Mutating an antibody Fv against quinol monooxygenase YgiN

The target is the bacterial quinol monooxygenase YgiN: MITHRSRCGLVGMIVEYIRYRVPAERQAEFVPAYARAARALDAAPECEGYELSRCVEDPAAYVLRIRWTSAEGHLRGFRTGPHFPAFFREIRPYVNDIEEMRHYTPTEVTATP

The starting Fv, numbered sequentially along each chain: VH: QVQLQESGPGLVKPSETLSLTCTVSGFLASKYSHHWVRQAPGKGLEWLGVIALYFLYDYNTPFTSRLTISVDTSKNQFSLKLSSVTAADTAVYYCARSEDWAFSHWGQGTLVTVSS VL: EIVLTQSPDFQSVTPKEKVTITCRASQSVSTNLHWYQQKPDQSPKLLIKHASTLHSGIPSRFSGSGSGTDFTLTINSLEAEDAATYYCQQEQKSPPTFGQGTKLEIK

Modelled complex:
């Protein structure tokens, strides 16, 4: 029996990128706030991992990369589930700092170390 | 010129769904956070919920199982659905736009009465 | 949930008097407190944002002060058109909450 996890990169798995531009006066609290929000991601079975990165060329720019088990897992599982309010409430002050939020299907062009 | 206007039935029967639309003009609904706030007759203001950029949302705790707020970007509208209503849901309903989480722009309000 | 308690609940005042309305929060809201005016049969109108910033188009007789848990709305030299109910509102924590209101009546 084949599960979604056994069909790596072929079925439903998506990557979400959320890009922020955070004003300098708000940057000190941004990463700590996201650390708290990430506890909701840790608790969500549909979330396979995440990474918050700061742009080297532009210190005000950040990108969050989230792997979801499927678009359905994100849209129906997480977004309507018990963990979404806990996530959103921690990042609420930064909602207007979001420049882009998009979802991507991985292609076959990938490599692991 | 920024304007918000609520519309929908003024009378809803108990156990049914209250459904309201806020039509906005002078700005794109997709670019701002939109709230619903209500005021029972002779009472204070109660925040119901928000739909923010990228469809991020939050609902006040008593309403999490009954409330849906949505945005229709093609019509420049956002909406409220409140299911399983009772007489306690009788109120004037306001739509509002926030700037830095202050409610800077409000609709005129619409009275919804829940009665058999 | 953060409770906002206003004082007084009601005040009858004479034109040209100075009026002070207070709002106390059950826990610190920093400066994330806003003031609204609501006249009968009208929607609320934003007066003061972030404790002390006068909103665009609001007369300079209105002012706000405070931080943390104790906030004040002041109307210097009250005018007849200021008869209304005044609400404070916090957004430090979700859900945003409002005070119970202070009704001003002109005598």

All structures and binding effects here are computed, not measured.

The first step is heavy-chain D58E in CDR-H2, where Asp58 rests against target Phe88 and Arg89 and forms a salt bridge with the arginine. Benchmarked against the start, the variant ranks lower for predicted binding and is dropped. It yields no reliable structure, but since glutamate keeps the charge, the extra length is the likely problem.

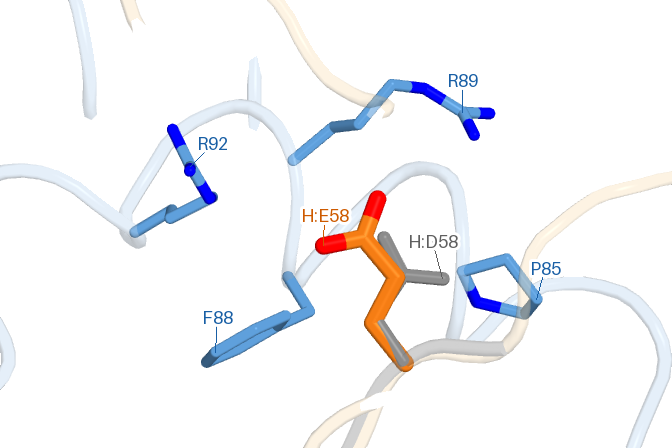
Heavy-chain D58E, with the old side chain in gray, the new one in orange, and target Pro85, Phe88, Arg89 and Arg92 in blue. Dashes in these pictures mark polar contacts in a single prediction; the description keeps to bonds found in a majority of the models.

Step 2 is light-chain Q92W+S94D in CDR-L3. Gln92 grazes target Arg92, and Ser94 lies against target Arg89. The pair is predicted to impair binding severely, so the start stays. An acid near an arginine sounds attractive, but the complex cannot be modelled with confidence, and the aspartate's effect cannot be separated from that of the bulky tryptophan.

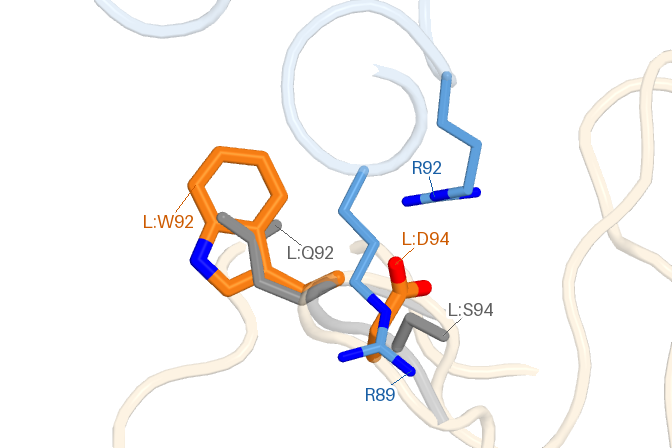
Light-chain Q92W+S94D, overlaid on the earlier pose, with target Arg89 and Arg92.

Step 3 is heavy-chain L53E+D58Q. Leu53 lightly touches target Val95 and Asn96, while Asp58 pairs with target Arg89. Once both mutations are introduced, the predicted interaction weakens sharply, and neither is kept. No dependable pose emerges. Losing the salt bridge, putting a charge in place of leucine, or both could be responsible.

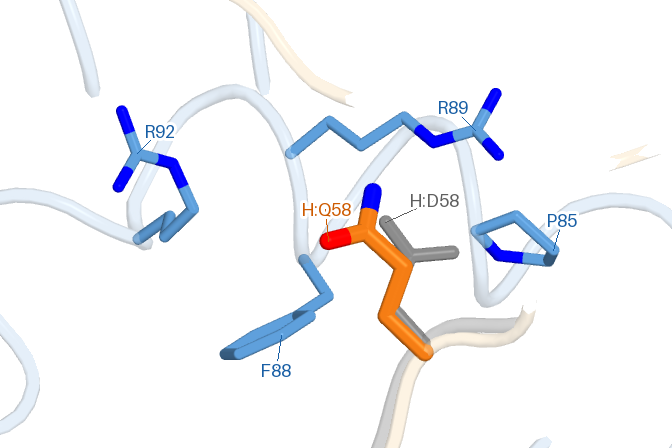
Heavy-chain D58Q, overlaid on the earlier pose, with target Pro85, Phe88, Arg89 and Arg92.

Step 4 is heavy-chain S33N in CDR-H1, where the serine only just reaches target Val95 and Asn96. The computed effect is favorable for binding, making this the best design so far. Asn33 hydrogen bonds to target Asn96, and heavy-chain Ala52 now meets target Phe88. The longer amide probably spans a gap that the serine hydroxyl could not.

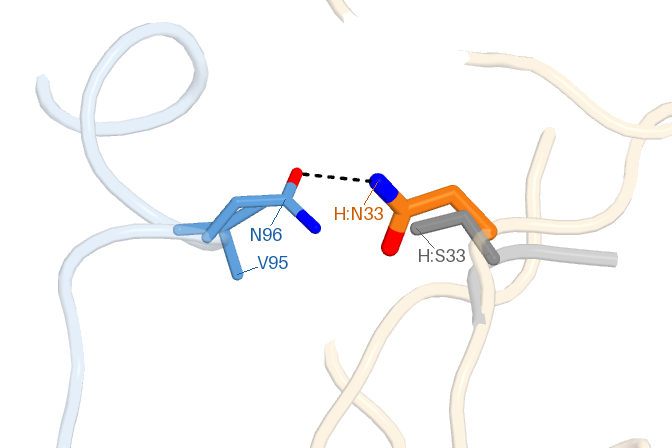
Heavy-chain S33N beside target Val95 and Asn96.

Step 5 is heavy-chain L56F + light-chain N32K. Leu56, in CDR-H2, sits against target Phe84, Phe88 and Met101, while Asn32, in CDR-L1, has no stable contact. Compared with the best design so far, the variant ranks higher for predicted binding, and both mutations carry forward. Phe56 keeps the leucine's partners and adds target Phe87, Ile91 and Val95, while heavy-chain Val50 and Trp101 pick up target Phe88. Light-chain Lys32 makes no lasting contact, so better filling of the hydrophobic patch is the likelier explanation, though this step does not isolate it.

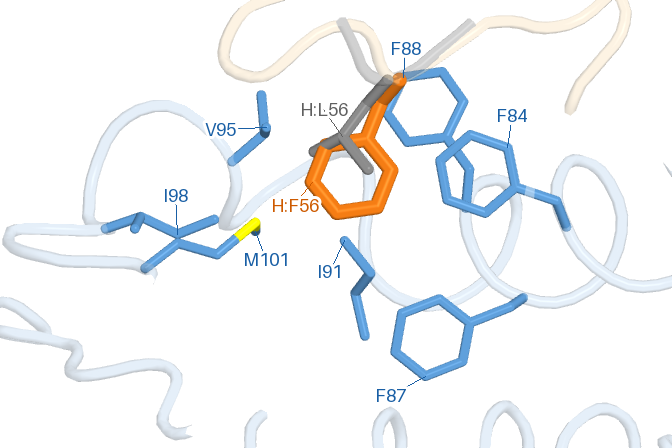
Heavy-chain L56F among target Phe84, Phe87, Phe88, Ile91, Val95, Ile98 and Met101.

Step 6 is heavy-chain F55D, at a CDR-H2 residue that merely brushes target Arg79 and Phe84. The mutation is expected to impair binding greatly and is discarded. There is no trustworthy pose, and such light contacts do not explain so large a loss. Perhaps the ring supports the loop, or a charge is poorly tolerated beside the hydrophobic patch.

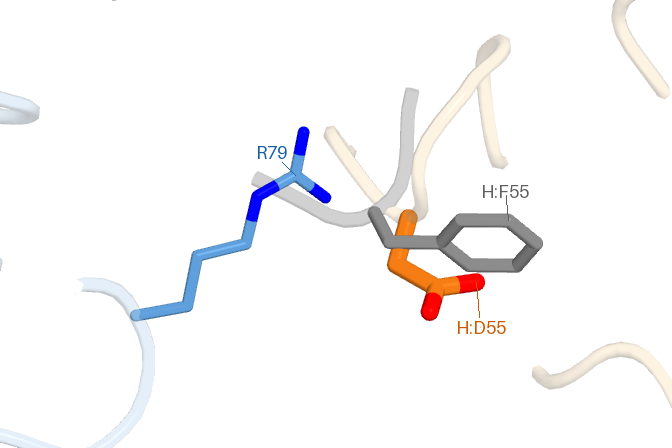
Heavy-chain F55D near target Arg79.

Step 7 is heavy-chain F56E, replacing the ring that lies among target Phe84, Phe87, Phe88, Ile91, Val95 and Met101. With glutamate in place, the modelled interaction weakens drastically, so Phe56 stays. The variant cannot be placed reliably, but burying a carboxylate among nonpolar side chains would probably cost it its water and offer little in return.

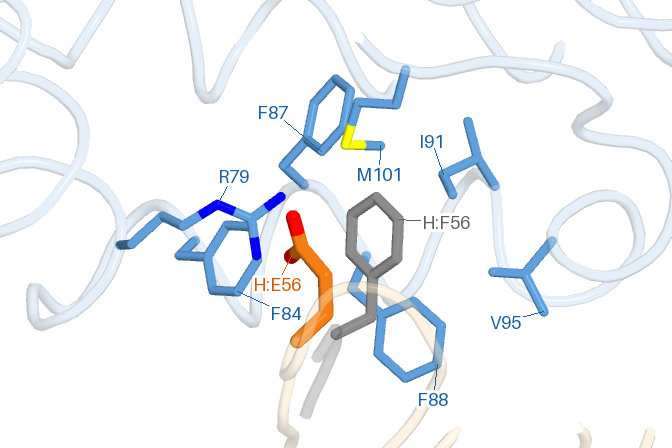
Heavy-chain F56E, overlaid on the earlier pose, with target Arg79, Phe84, Phe87, Phe88, Ile91, Val95 and Met101.

Step 8 is heavy-chain Y54V+F55G. Tyr54 covers target Ile98 and Met101 and makes a backbone hydrogen bond to target Arg79, while Phe55 has only glancing contacts. The predicted effect is strongly unfavorable, and the pair is rejected. The binding mode is uncertain. Valine may fall short of the tyrosine's partners, and glycine may make the loop too flexible.

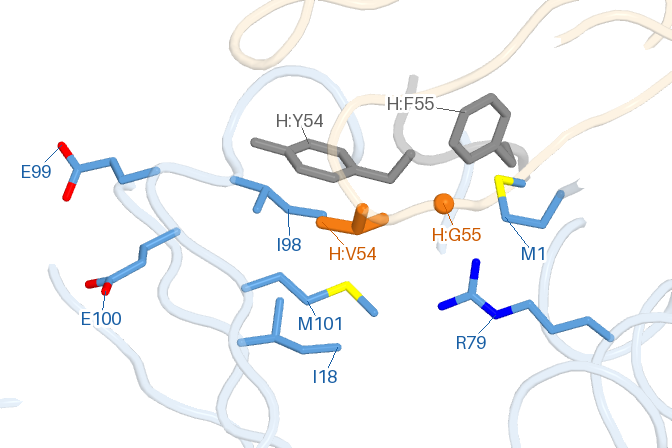
Heavy-chain Y54V+F55G with target residues including Arg79, Ile98, Glu99, Glu100 and Met101.

Step 9 is heavy-chain W101P + light-chain S94G. Trp101, in CDR-H3, leans on target Phe88, Arg92 and Val95 and hydrogen bonds to the backbone of that arginine. Ser94 touches target Arg89. Set against the best design so far, the variant ranks far lower for predicted binding and is dropped. No convincing complex results. Proline removes a broad ring surface and constrains the backbone, which makes it a natural suspect, but the glycine may contribute too.

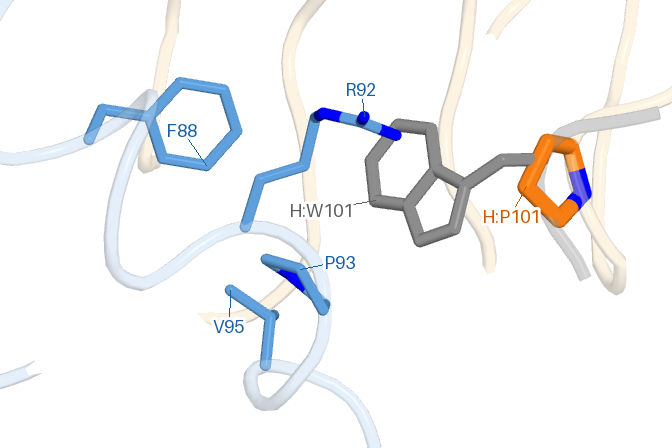
Heavy-chain W101P with target Phe88, Arg92, Pro93 and Val95.

Step 10 is light-chain E91Q in CDR-L3. Glu91 holds target Arg92 through a salt bridge and a backbone hydrogen bond. By the prediction, E91Q badly impairs binding, so glutamate is retained. The new contacts cannot be read with confidence. Because glutamine is almost the same size, the missing negative charge is the probable cause.

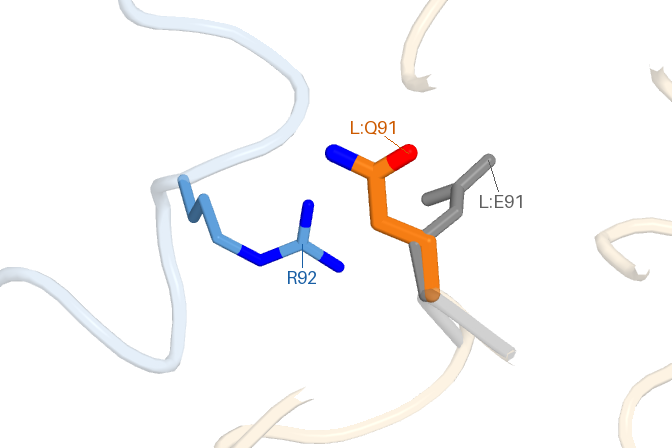
Light-chain E91Q, overlaid on the earlier pose, with target Arg92.

Step 11 is heavy-chain A52V+F56L. Ala52 sits against target Phe88, and Phe56 fills the adjoining hydrophobic patch. Once the pair goes in, the computed interaction becomes much weaker, and both are left behind. There is no reliable model to inspect. Leucine may give up the ring's wider reach, but earlier designs accommodated it, so crowding by the branched valine is also plausible.

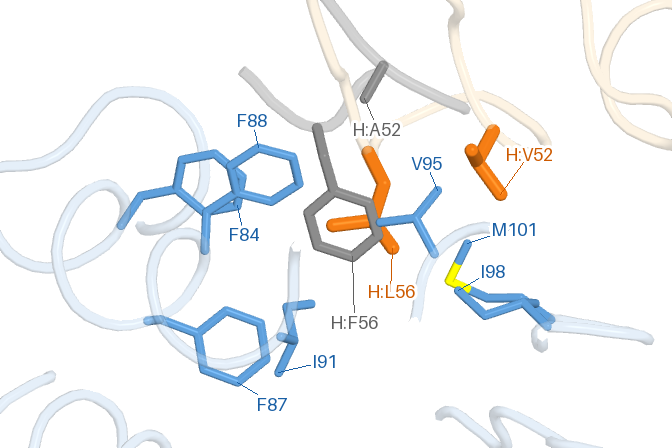
Heavy-chain A52V+F56L with target Phe84, Phe87, Phe88, Ile91, Val95, Ile98 and Met101.

Step 12 is heavy-chain F56M, again at the ring in the patch around target Phe84 and Phe88. The predicted effect is roughly neutral, and Phe56 remains. Met56 touches only target Phe84, Phe88 and Ile91, and heavy-chain Val50 loses target Phe88. Meanwhile, target Arg79 gains a backbone hydrogen bond with heavy-chain Phe55 and contact with heavy-chain Tyr57. A long, flexible hydrophobic side chain seems able to stand in for the ring, perhaps helped by these adjustments.

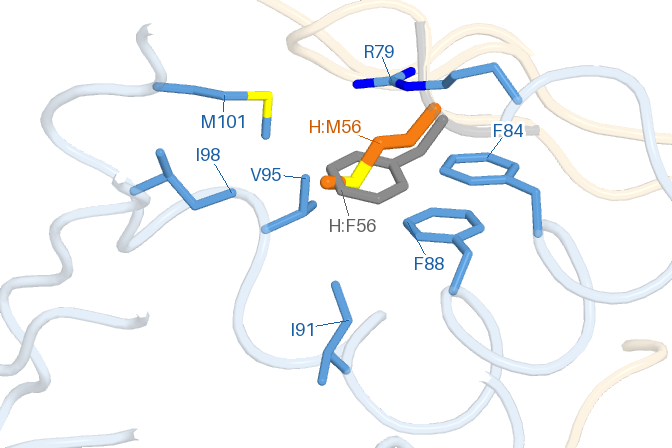
Heavy-chain F56M with target Arg79, Phe84, Phe88, Ile91, Val95, Ile98 and Met101.

Step 13 is light-chain P96F, at a CDR-L3 proline with no consistent target contact. Benchmarked against the best design so far, the variant ranks higher for predicted binding and takes its place. Phe96 lies against target Arg92. Heavy-chain Glu99 gains a backbone hydrogen bond to target Asn96, while heavy-chain Trp101 gives up target Phe88 and its hydrogen bond to the target Arg92 backbone. Aromatic rings pair well with arginine, and that new contact may help outweigh the losses.

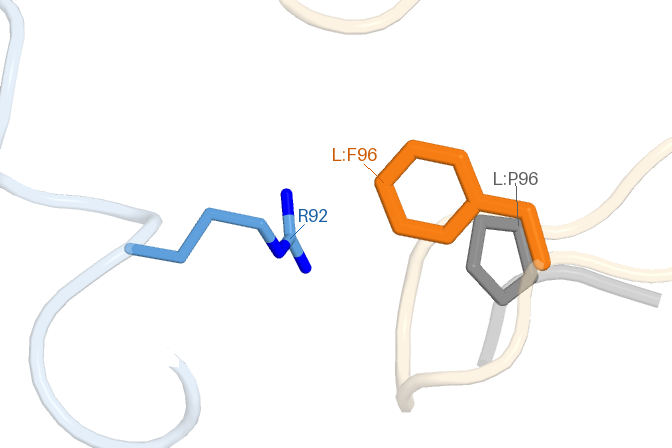
Light-chain P96F beside target Arg92.

Step 14 is heavy-chain F56M + light-chain E91D, changing both the ring in the hydrophobic patch and the acid paired with target Arg92. The combination probably makes little difference to predicted binding and is not adopted. Met56 again touches target Phe84, Phe88 and Ile91. Asp91 keeps the backbone hydrogen bond but not the salt bridge, and heavy-chain Val50 and Glu99 lose their contacts with target Phe88 and Asn96, respectively. Read alongside E91Q, this suggests that a nearby negative charge matters more than a close ion pair.

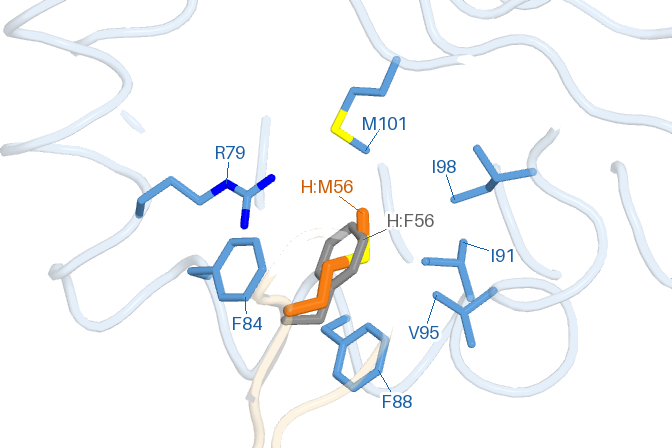
Heavy-chain F56M among target Arg79, Phe84, Phe88, Ile91, Val95, Ile98 and Met101.

Step 15 is light-chain K32L, at a lysine that now skims target Pro93. Once leucine is introduced, the predicted interaction persists about unaltered, and Lys32 stays. Leu32 makes no regular contact, so this position seems to contribute little directly. Light-chain Glu91 also loses its salt bridge to target Arg92, another hint that the exact pairing is dispensable.

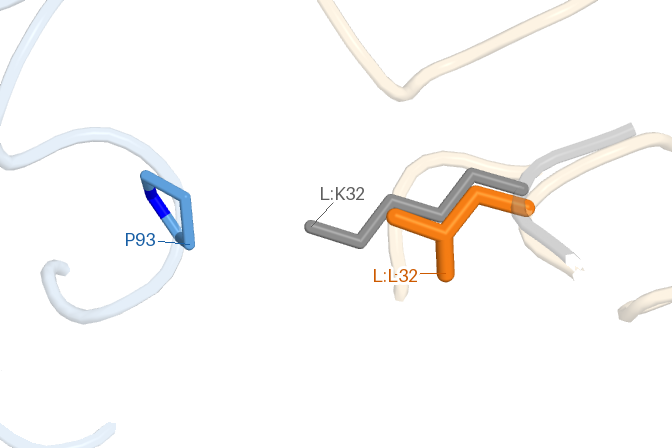
Light-chain K32L near target Pro93.

Step 16 is heavy-chain F55Q+F56S. Phe55 sits at the fringe of target Arg79 and Phe84, while Phe56 spans the hydrophobic patch. The computed effect is highly unfavorable for binding, and neither mutation is kept. No credible pose is found. A small polar serine would probably leave the patch unfilled, though earlier steps suggest that both positions are sensitive.

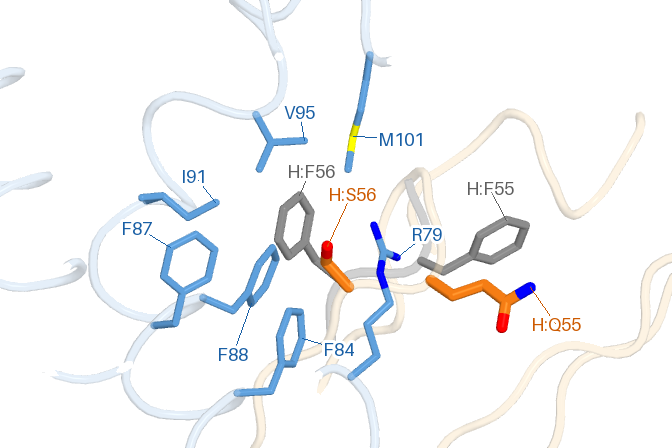
Heavy-chain F55Q+F56S with target Arg79, Phe84, Phe87, Phe88, Ile91, Val95 and Met101.

Step 17 is heavy-chain D58Q alone, at the aspartate that touches target Phe88 and forms a salt bridge with target Arg89. Against the best design so far, it ranks lower for predicted binding and is set aside. Gln58 still touches both residues and hydrogen bonds to the backbone of target Pro85, but the salt bridge is gone. Heavy-chain Phe55 and Phe56 gain contacts with target Arg79, while heavy-chain Val50, Phe56 and Tyr57 lose target Phe88, Phe87 and Pro85, respectively. The new bonds apparently cannot make up for the lost charge and packing. The steeper fall in step 3 hints that L53E did harm of its own, although the background differed.

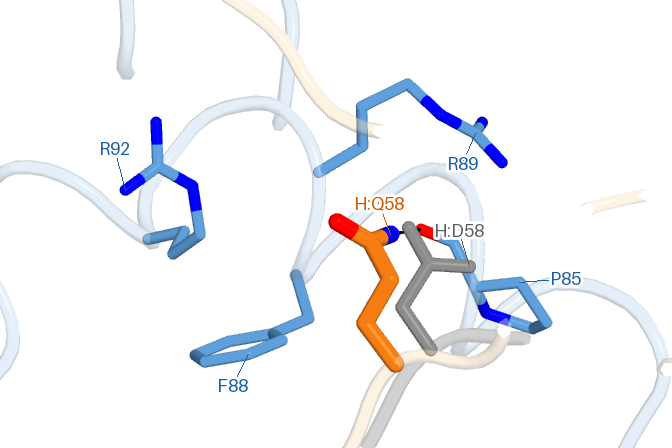
Heavy-chain D58Q with target Pro85, Phe88, Arg89 and Arg92.

The best design overall comes from step 13. It carries heavy-chain S33N+L56F and light-chain N32K+P96F, ranks far above the start for predicted binding, and has a confidently modelled interface.

Its sequence is: VH: QVQLQESGPGLVKPSETLSLTCTVSGFLASKYNHHWVRQAPGKGLEWLGVIALYFFYDYNTPFTSRLTISVDTSKNQFSLKLSSVTAADTAVYYCARSEDWAFSHWGQGTLVTVSS VL: EIVLTQSPDFQSVTPKEKVTITCRASQSVSTKLHWYQQKPDQSPKLLIKHASTLHSGIPSRFSGSGSGTDFTLTINSLEAEDAATYYCQQEQKSPFTFGQGTKLEIK

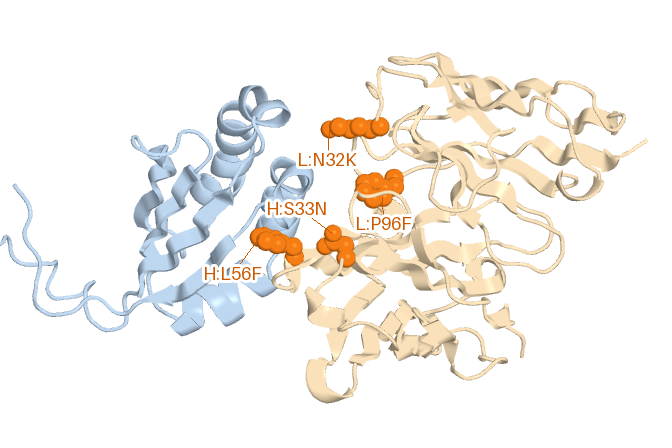
The whole final complex, with the target in pale blue, the binder in pale orange, and side chains that differ from the start as orange spheres.

Against this largely helical site, the predictions favor a large hydrophobic side chain at heavy-chain 56, facing the patch around target Phe84, Phe88 and Ile91. Phenylalanine and methionine serve about equally. Around it, they favor keeping heavy-chain Phe55, and probably Ala52, Leu53, Tyr54 and Trp101, although those were changed only in pairs. At the polar edge, heavy-chain 33 does better as an asparagine that can reach target Asn96.

The predictions also favor acidic partners for two target arginines. Target Arg89 prefers aspartate at heavy-chain 58 over glutamate or glutamine. Target Arg92 appears to accept either acid at light-chain 91 and benefits from a phenylalanine at light-chain 96. Light-chain 32 tolerates lysine or leucine. The things to avoid are neutralizing either acid, putting an acid at heavy-chain 55 or 56, and trading the interface's aromatic rings for small or polar side chains.